Designing a minibinder for a putative quinol monooxygenase

A proline in a loop marks the site explored here, on a putative quinol monooxygenase from Reichenbachiella sp. Neighbouring loops offer a tyrosine, several aliphatic side chains and scattered charges. The binder is an 88-residue helical miniprotein.

The target sequence is: MKVAVIAKWTILPGKQTEAVTAINALAEKVKAAESGTLVYLPHEVNIESYNNPVPYDGEIVFYEVYQDQDAFDVHLYGPNGKDNPSGPFTDFLKQYSHLFLCNKNDGKPYMHVEALHLLSGFIREEKPHDV

The starting binder is: GFKLKLSKEEIRDFFEKFLKRAGADDDDIELIDALADNEMDNDQARLLIDARVYLGNAAESDDPEEKEENLEELRETLKELAESLAAS

The two are predicted to dock like this:
Amino acid sequence: MKVAVIAKWTILPGKQTEAVTAINALAEKVKAAESGTLVYLPHEVNIESYNNPVPYDGEIVFYEVYQDQDAFDVHLYGPNGKDNPSGPFTDFLKQYSHLFLCNKNDGKPYMHVEALHLLSGFIREEKPHDV
Amino acid sequence: GFKLKLSKEEIRDFFEKFLKRAGADDDDIELIDALADNEMDNDQARLLIDARVYLGNAAESDDPEEKEENLEELRETLKELAESLAAS
């Protein structure tokens, strides 16, 4: 069963440009390394649109879809599991955690993570350009 | 460890989008400016971020009572941050 994830990160004040650059590079590495990661879309806040409540515009929201739970576990920990983590996400955490608000307990970025199962709906494909 | 340090220009830029619409007064702005050039740890950076959120919600409120509640929360948060910085 596919696993959808909403993950929210908090970029520290003054670190937006560096963090976004690193996140874009992470997304490319995930695309190249993880065939089980079907969707991996980082988003920044559109502060000029309607928001309720008004958020901190240094938040980053990832929309992610994994083929199954094993694919999500591979993204989080790499192929050798949580006791021997590896892979692009593990490397990102080692190199860039200092750009984000971190959890007091372990010094890792505070992440609000929601794992979801699809109820229903659609994705509308854009039609190919006719000409 | 971790340390965040912002110039006066960076602190002003961090709050600038919402200052006018929130109705921040000169005392509020002076308190914000005093945060500049202080090294902040992770907990202090959290308070800075919370202050920005209160300011934004004050700026976007159409209800005067709600606006004032958010400004009060902003001031309490900035005071807590200033006290934390003085103790570190």

Every structure and effect here comes from comparing computed models, and nothing has been measured. Each round alters the baseline, meaning the best design so far, and is judged against it.

We begin with the binder's Leu6, which rests against the target's Pro13 from the N-terminal loop. Is Leu6 to Ala predicted to bind less or more avidly? Less avidly. The variant has no reliable modelled pose, probably because a lone methyl group cannot cover the proline ring as leucine does.

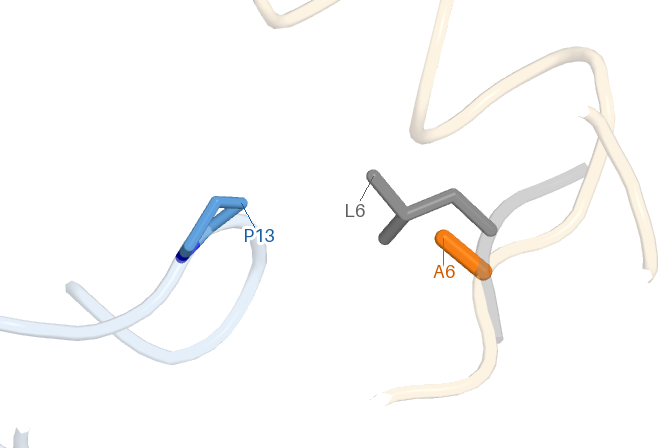
Leu6 to Ala beside the target's Pro13, with the old side chain in gray, the new one in orange and target residues in blue. Only one of the repeated predictions is pictured each time, with dashes for its possible hydrogen bonds; the description keeps to bonds found in a majority of the models.

In the same binder loop, Leu4 also touches Pro13. Is Leu4 to Phe expected to enhance or reduce affinity? Neither. The ring keeps Pro13 and reaches the target's Leu12 too, so there seems to be room for bulk but little reward. Leucine stays.

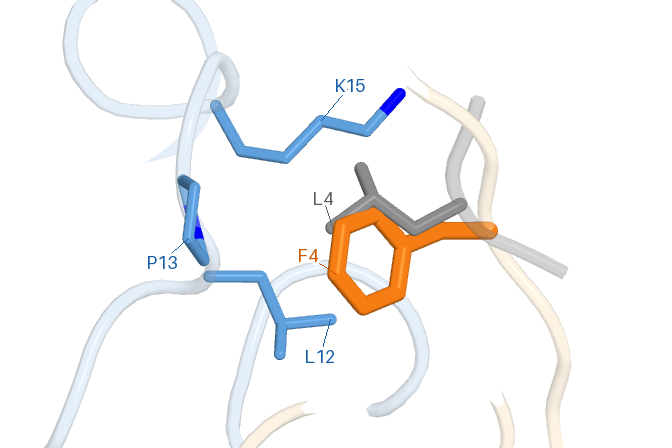
Leu4 to Phe, with the target's Leu12, Pro13 and Lys15.

On the binder's third helix, Asn42 lies against the target's Cys102 and hydrogen-bonds to its backbone. If we make Asn42 to Met, do we lose predicted affinity? No, it is about the same. Methionine contacts the target's Leu101 and Cys102, perhaps repaying the lost hydrogen bond with nonpolar contact. The baseline keeps asparagine.

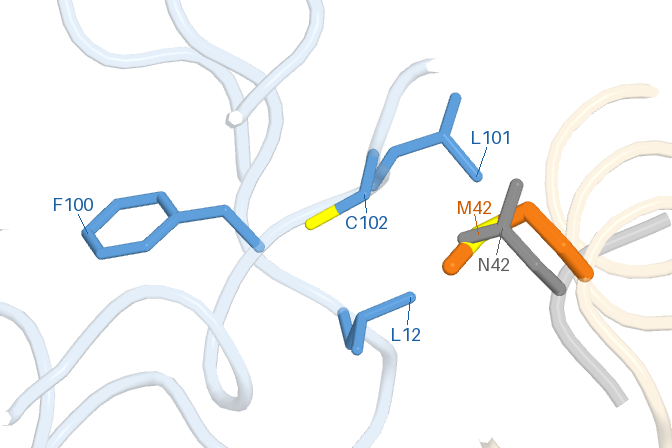
Asn42 to Met, with the target's Leu12, Phe100, Leu101 and Cys102.

Further along that helix, Val53 sits against the target's Tyr56. Before Val53 to Ile goes on an order sheet, does it hurt modelled binding? Yes, it suffers, and no trustworthy pose emerges. Isoleucine adds just one carbon, which suggests a close fit against the tyrosine.

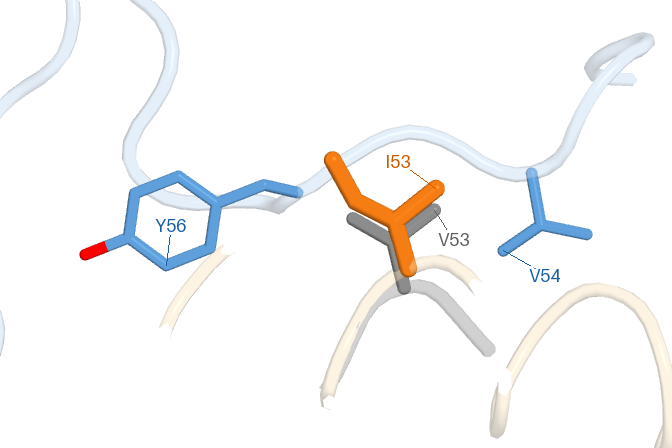
Val53 to Ile, with the target's Val54 and Tyr56.

Phe18, on the binder's first helix, leans on the target's Ile47. Should Phe18 to Met count as a predicted gain of binding? No, it is a loss, and the binder's placement becomes uncertain. A flexible chain may be a poor substitute for a broad, rigid ring.

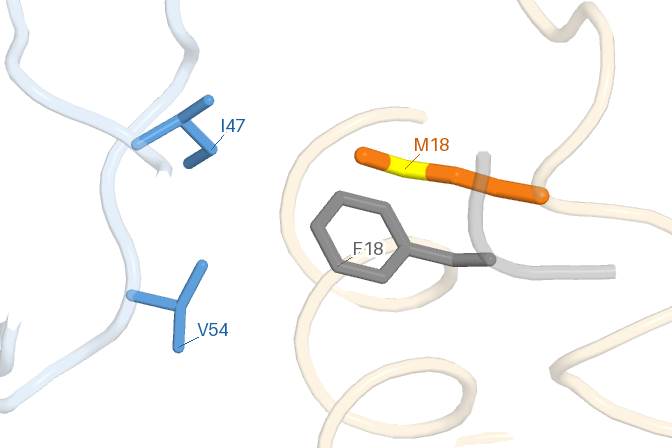
Phe18 to Met, with the target's Ile47 and Val54.

The binder's Leu48 meets Pro13 from the third helix. Does Leu48 to Asp bind less or more avidly in the model? Less avidly, with no dependable pose. A carboxylate in these nonpolar surroundings would probably shed water without finding a partner.

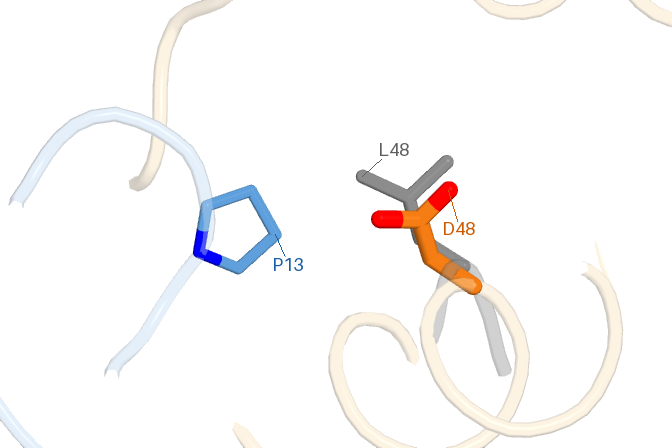
Leu48 to Asp, with the target's Pro13.

The next round combines Asn42 to His, Arg52 to Leu and Asn57 to Val, all on the third helix. The asparagines touch the target's Cys102 and Val54 respectively and hydrogen-bond to their backbones, while Arg52 forms a salt bridge with the target's Asp57. Is the set expected to enhance or reduce affinity? To reduce it, and the model settles on no clear pose. Disturbing three polar links at once is a plausible cause, but no single mutation can be blamed.

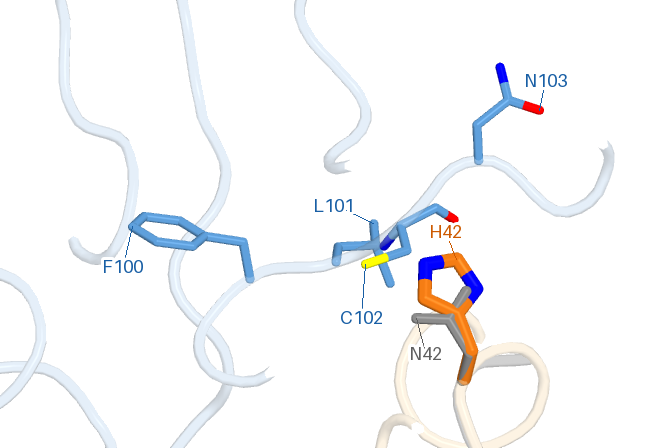
Asn42 to His, with the variant laid onto the earlier design's pose, near the target's Phe100, Leu101, Cys102 and Asn103.

Now take Phe2 to Pro, Glu16 to Ala and Asn42 to Met. The binder's Phe2 touches Leu12 from the N-terminal loop, Glu16 on the first helix has no lasting target contact, and Asn42 holds Cys102. Do we lose predicted affinity? No, we gain a great deal, and all three enter the baseline.

Pro2 lies against the target's Cys102 and Lys104, Met42 spans Leu12, Leu101, Cys102 and Lys104, and Ala16 still makes no steady contact. The binder's Asp41 also gains a salt bridge with Lys104. Since Met42 alone was neutral, the gain seems to need one or both companions. Perhaps replacing the bulky Phe2 lets methionine reach Leu12, but the credit cannot be divided.

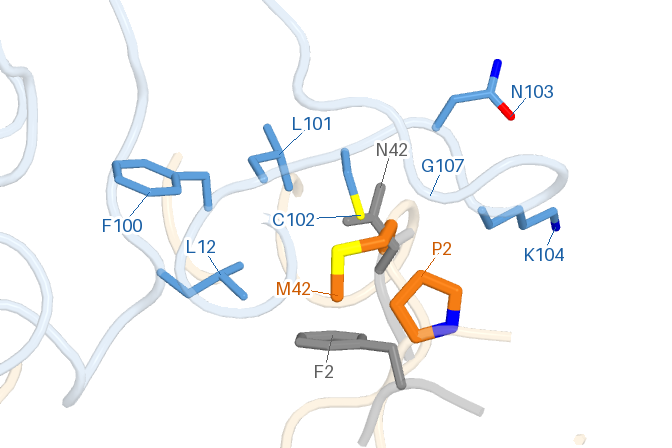
Asn42 to Met and Phe2 to Pro, with target residues including Leu12, Leu101, Cys102 and Lys104.

Consider Pro2 to Ser, Phe14 to Tyr and Met42 to Phe together. Pro2 and Met42 share the patch around Cys102 and Lys104, while the first helix's Phe14 touches the target's Pro13 and Tyr56. Does this set hurt modelled binding? Yes, severely, leaving no credible pose. A floppier terminus, a buried hydroxyl or an awkward ring at position 42 could each be responsible.

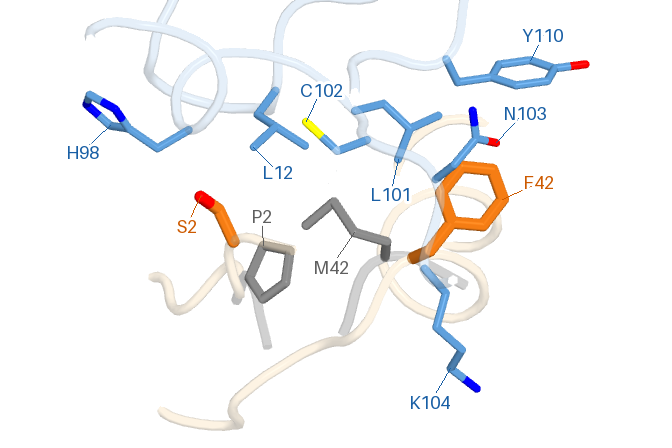
Met42 to Phe and Pro2 to Ser, with target residues including Leu12, Leu101, Cys102 and Lys104.

The binder's Ile49, on the third helix, also bridges Pro13 and Tyr56. Is Ile49 to Arg a predicted gain of binding? No, it is a large loss, and the complex cannot be placed with confidence. A long, charged side chain probably fits badly in the nonpolar middle of the interface.

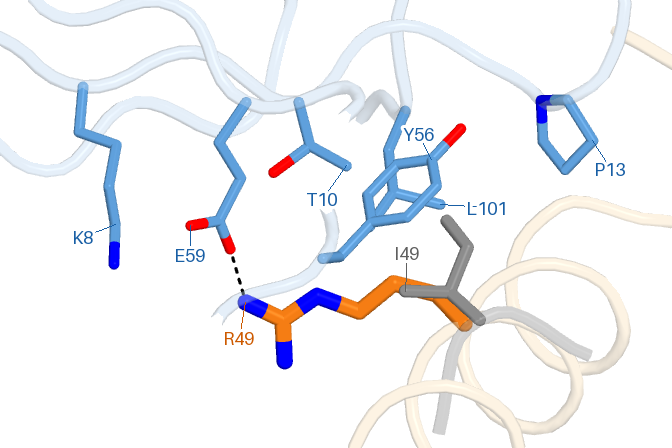
Ile49 to Arg, with target residues including Pro13, Tyr56 and Leu101.

Later in that helix, Glu60 touches the target's Val54. Is Glu60 to Trp predicted to bind less or more avidly? About equally. Tryptophan contacts the target's Ile47, Glu48 and Val54, but the binder's Lys17 loses both its Ile47 contact and its salt bridge with Glu48. The changes may cancel, and glutamate stays.

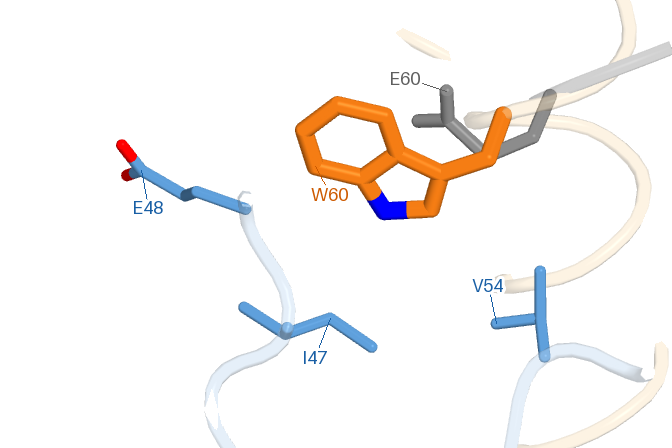
Glu60 to Trp, with the target's Ile47, Glu48 and Val54.

Return to the binder's Leu48, against Pro13. Is Leu48 to Ile expected to enhance or reduce affinity? Neither, so leucine remains. Isoleucine only grazes the proline. Taken with the aspartate result, this suggests that staying nonpolar matters more here than close contact.

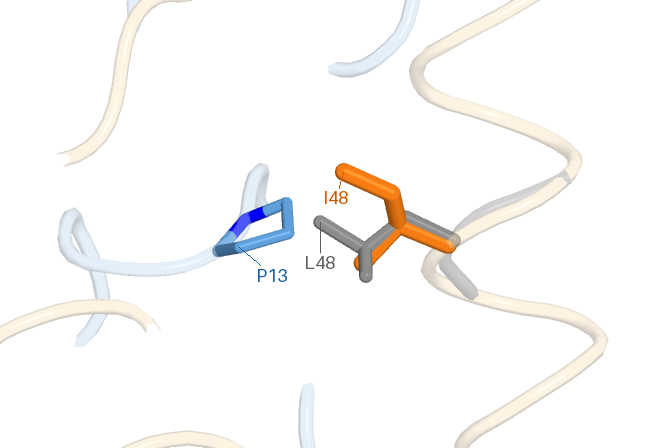
Leu48 to Ile, with the target's Pro13.

Asp41, in the binder loop before the third helix, pairs with the target's Lys104. If we make Asp41 to Gln, do we lose predicted affinity? Yes, it falls. Glutamine finds no stable contact, and Pro2 and Met42 lose touch with Lys104 as well. The negative charge seems to hold the lysine where those residues can meet it.

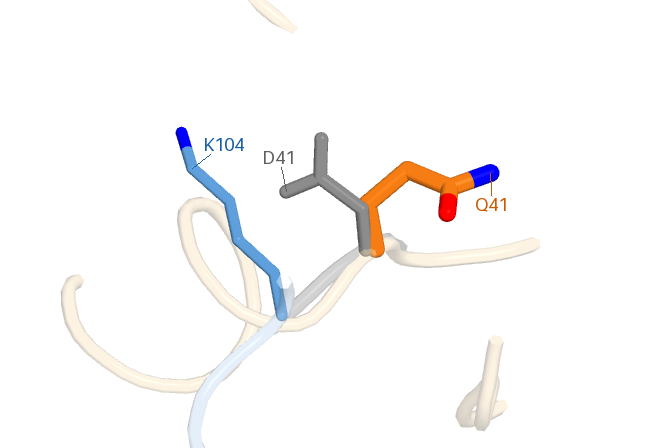
Asp41 to Gln, with the target's Lys104.

The binder's Glu60 still rests on Val54. Does Glu60 to Lys hurt modelled binding? No, it helps, and Lys60 joins the baseline. Lysine keeps Val54 and hydrogen-bonds to the backbone of the target's Ile47 and Ser49. The binder's Arg21 now pairs with Glu48, Lys17 leaves Ile47 and Glu48 for the target's Asp57, and Arg46 lets go of Leu101. An amino group can donate to backbone carbonyls, which a carboxylate cannot, and positive charge probably suits this acidic neighbourhood.

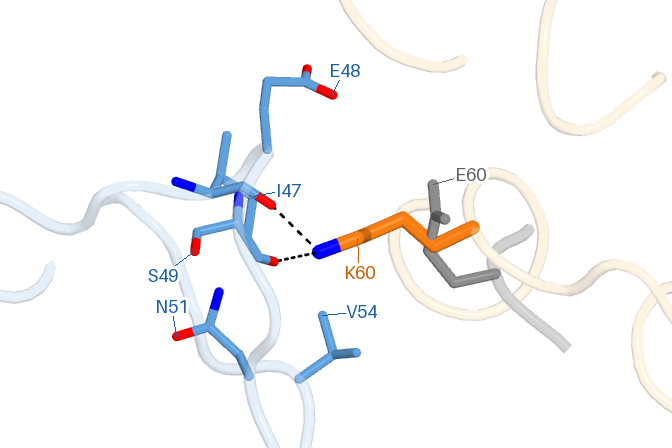
Glu60 to Lys, with the target's Ile47, Glu48, Ser49, Asn51 and Val54.

Look again at the binder's Val53, against Tyr56. Should Val53 to Glu count as a predicted gain of binding? No, it is a loss. Glutamate touches Tyr56 and hydrogen-bonds to its backbone, while the binder's Arg46 regains Leu101 and its Asn57 bonds to the Val54 backbone. However, the new charge sits near the target's Glu59. Repulsion may outweigh the added contacts, and as uncharged isoleucine also fared worse, size probably matters too.

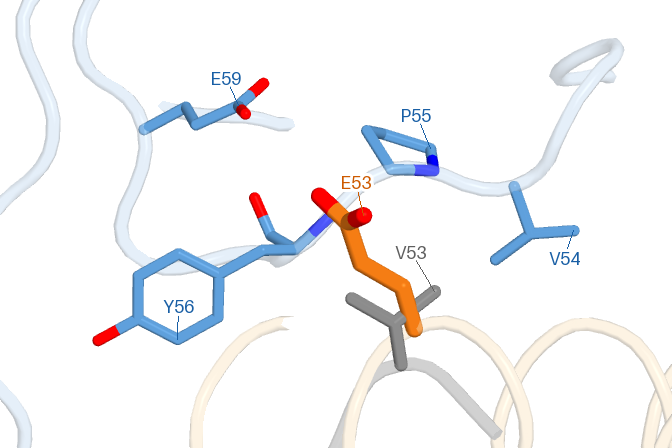
Val53 to Glu, with the target's Val54, Pro55, Tyr56 and Glu59.

The binder's Gly56 lies within the third helix and has no consistent target contact. Is Gly56 to Ala predicted to bind less or more avidly? More avidly, so alanine is kept. It merely brushes Val54, and Lys17 loses its salt bridge with the target's Asp57, so the contacts hardly explain the gain. Alanine may instead steady the helix, which glycine tends to loosen.

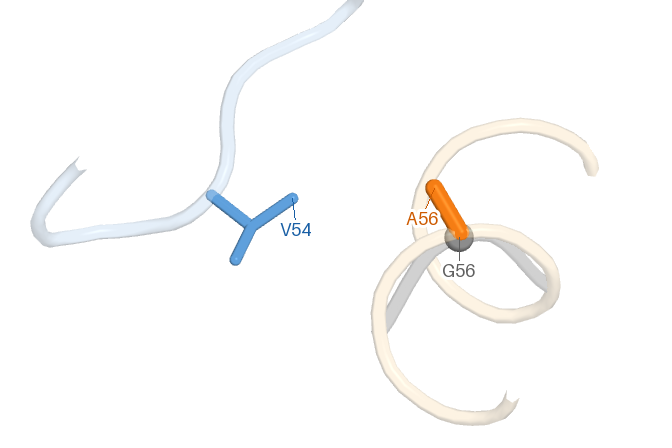
Gly56 to Ala, with the target's Val54.

The best design overall carries Phe2 to Pro, Glu16 to Ala, Asn42 to Met, Gly56 to Ala and Glu60 to Lys. It is predicted to bind far better than the start, with a confidently modelled interface.

Its sequence is: GPKLKLSKEEIRDFFAKFLKRAGADDDDIELIDALADNEMDMDQARLLIDARVYLANAAKSDDPEEKEENLEELRETLKELAESLAAS

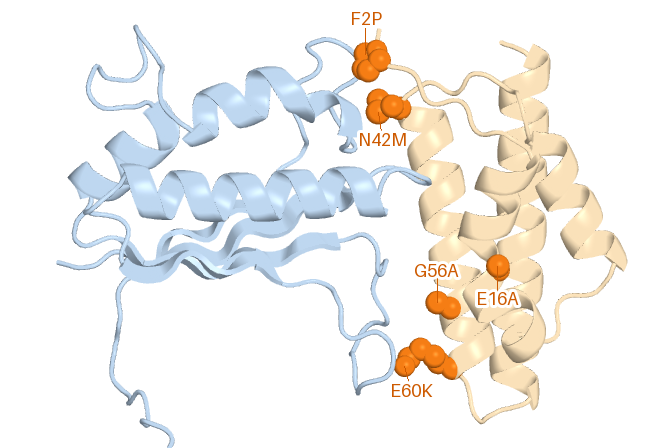
The whole final complex, with the target in pale blue, the binder in pale orange and the side chains that differ from the start as orange spheres.

The predictions favor a nonpolar centre over the target's Pro13 and Tyr56, supplied by the binder's Leu4, Leu6, Phe14, Leu48, Ile49 and Val53, with Phe18 covering the target's Ile47. Binder position 4 tolerates phenylalanine and position 48 isoleucine, while position 53 prefers compact valine. They disfavor alanine at 6, methionine at 18 and the charges tried at 48, 49 and 53.

Around the target's Cys102 and Lys104, they favor the binder's Pro2 and Met42, which arrived together with Ala16, and an acid at position 41. On the acidic side, they favor lysine at 60 reaching the target's backbone, in a design where Lys17 and Arg21 pair with Glu48 and Arg52 with the target's Asp57. Within the third helix, they prefer alanine to glycine at 56. Extra contacts alone are a poor guide, and the models favor a close nonpolar fit bordered by complementary charges.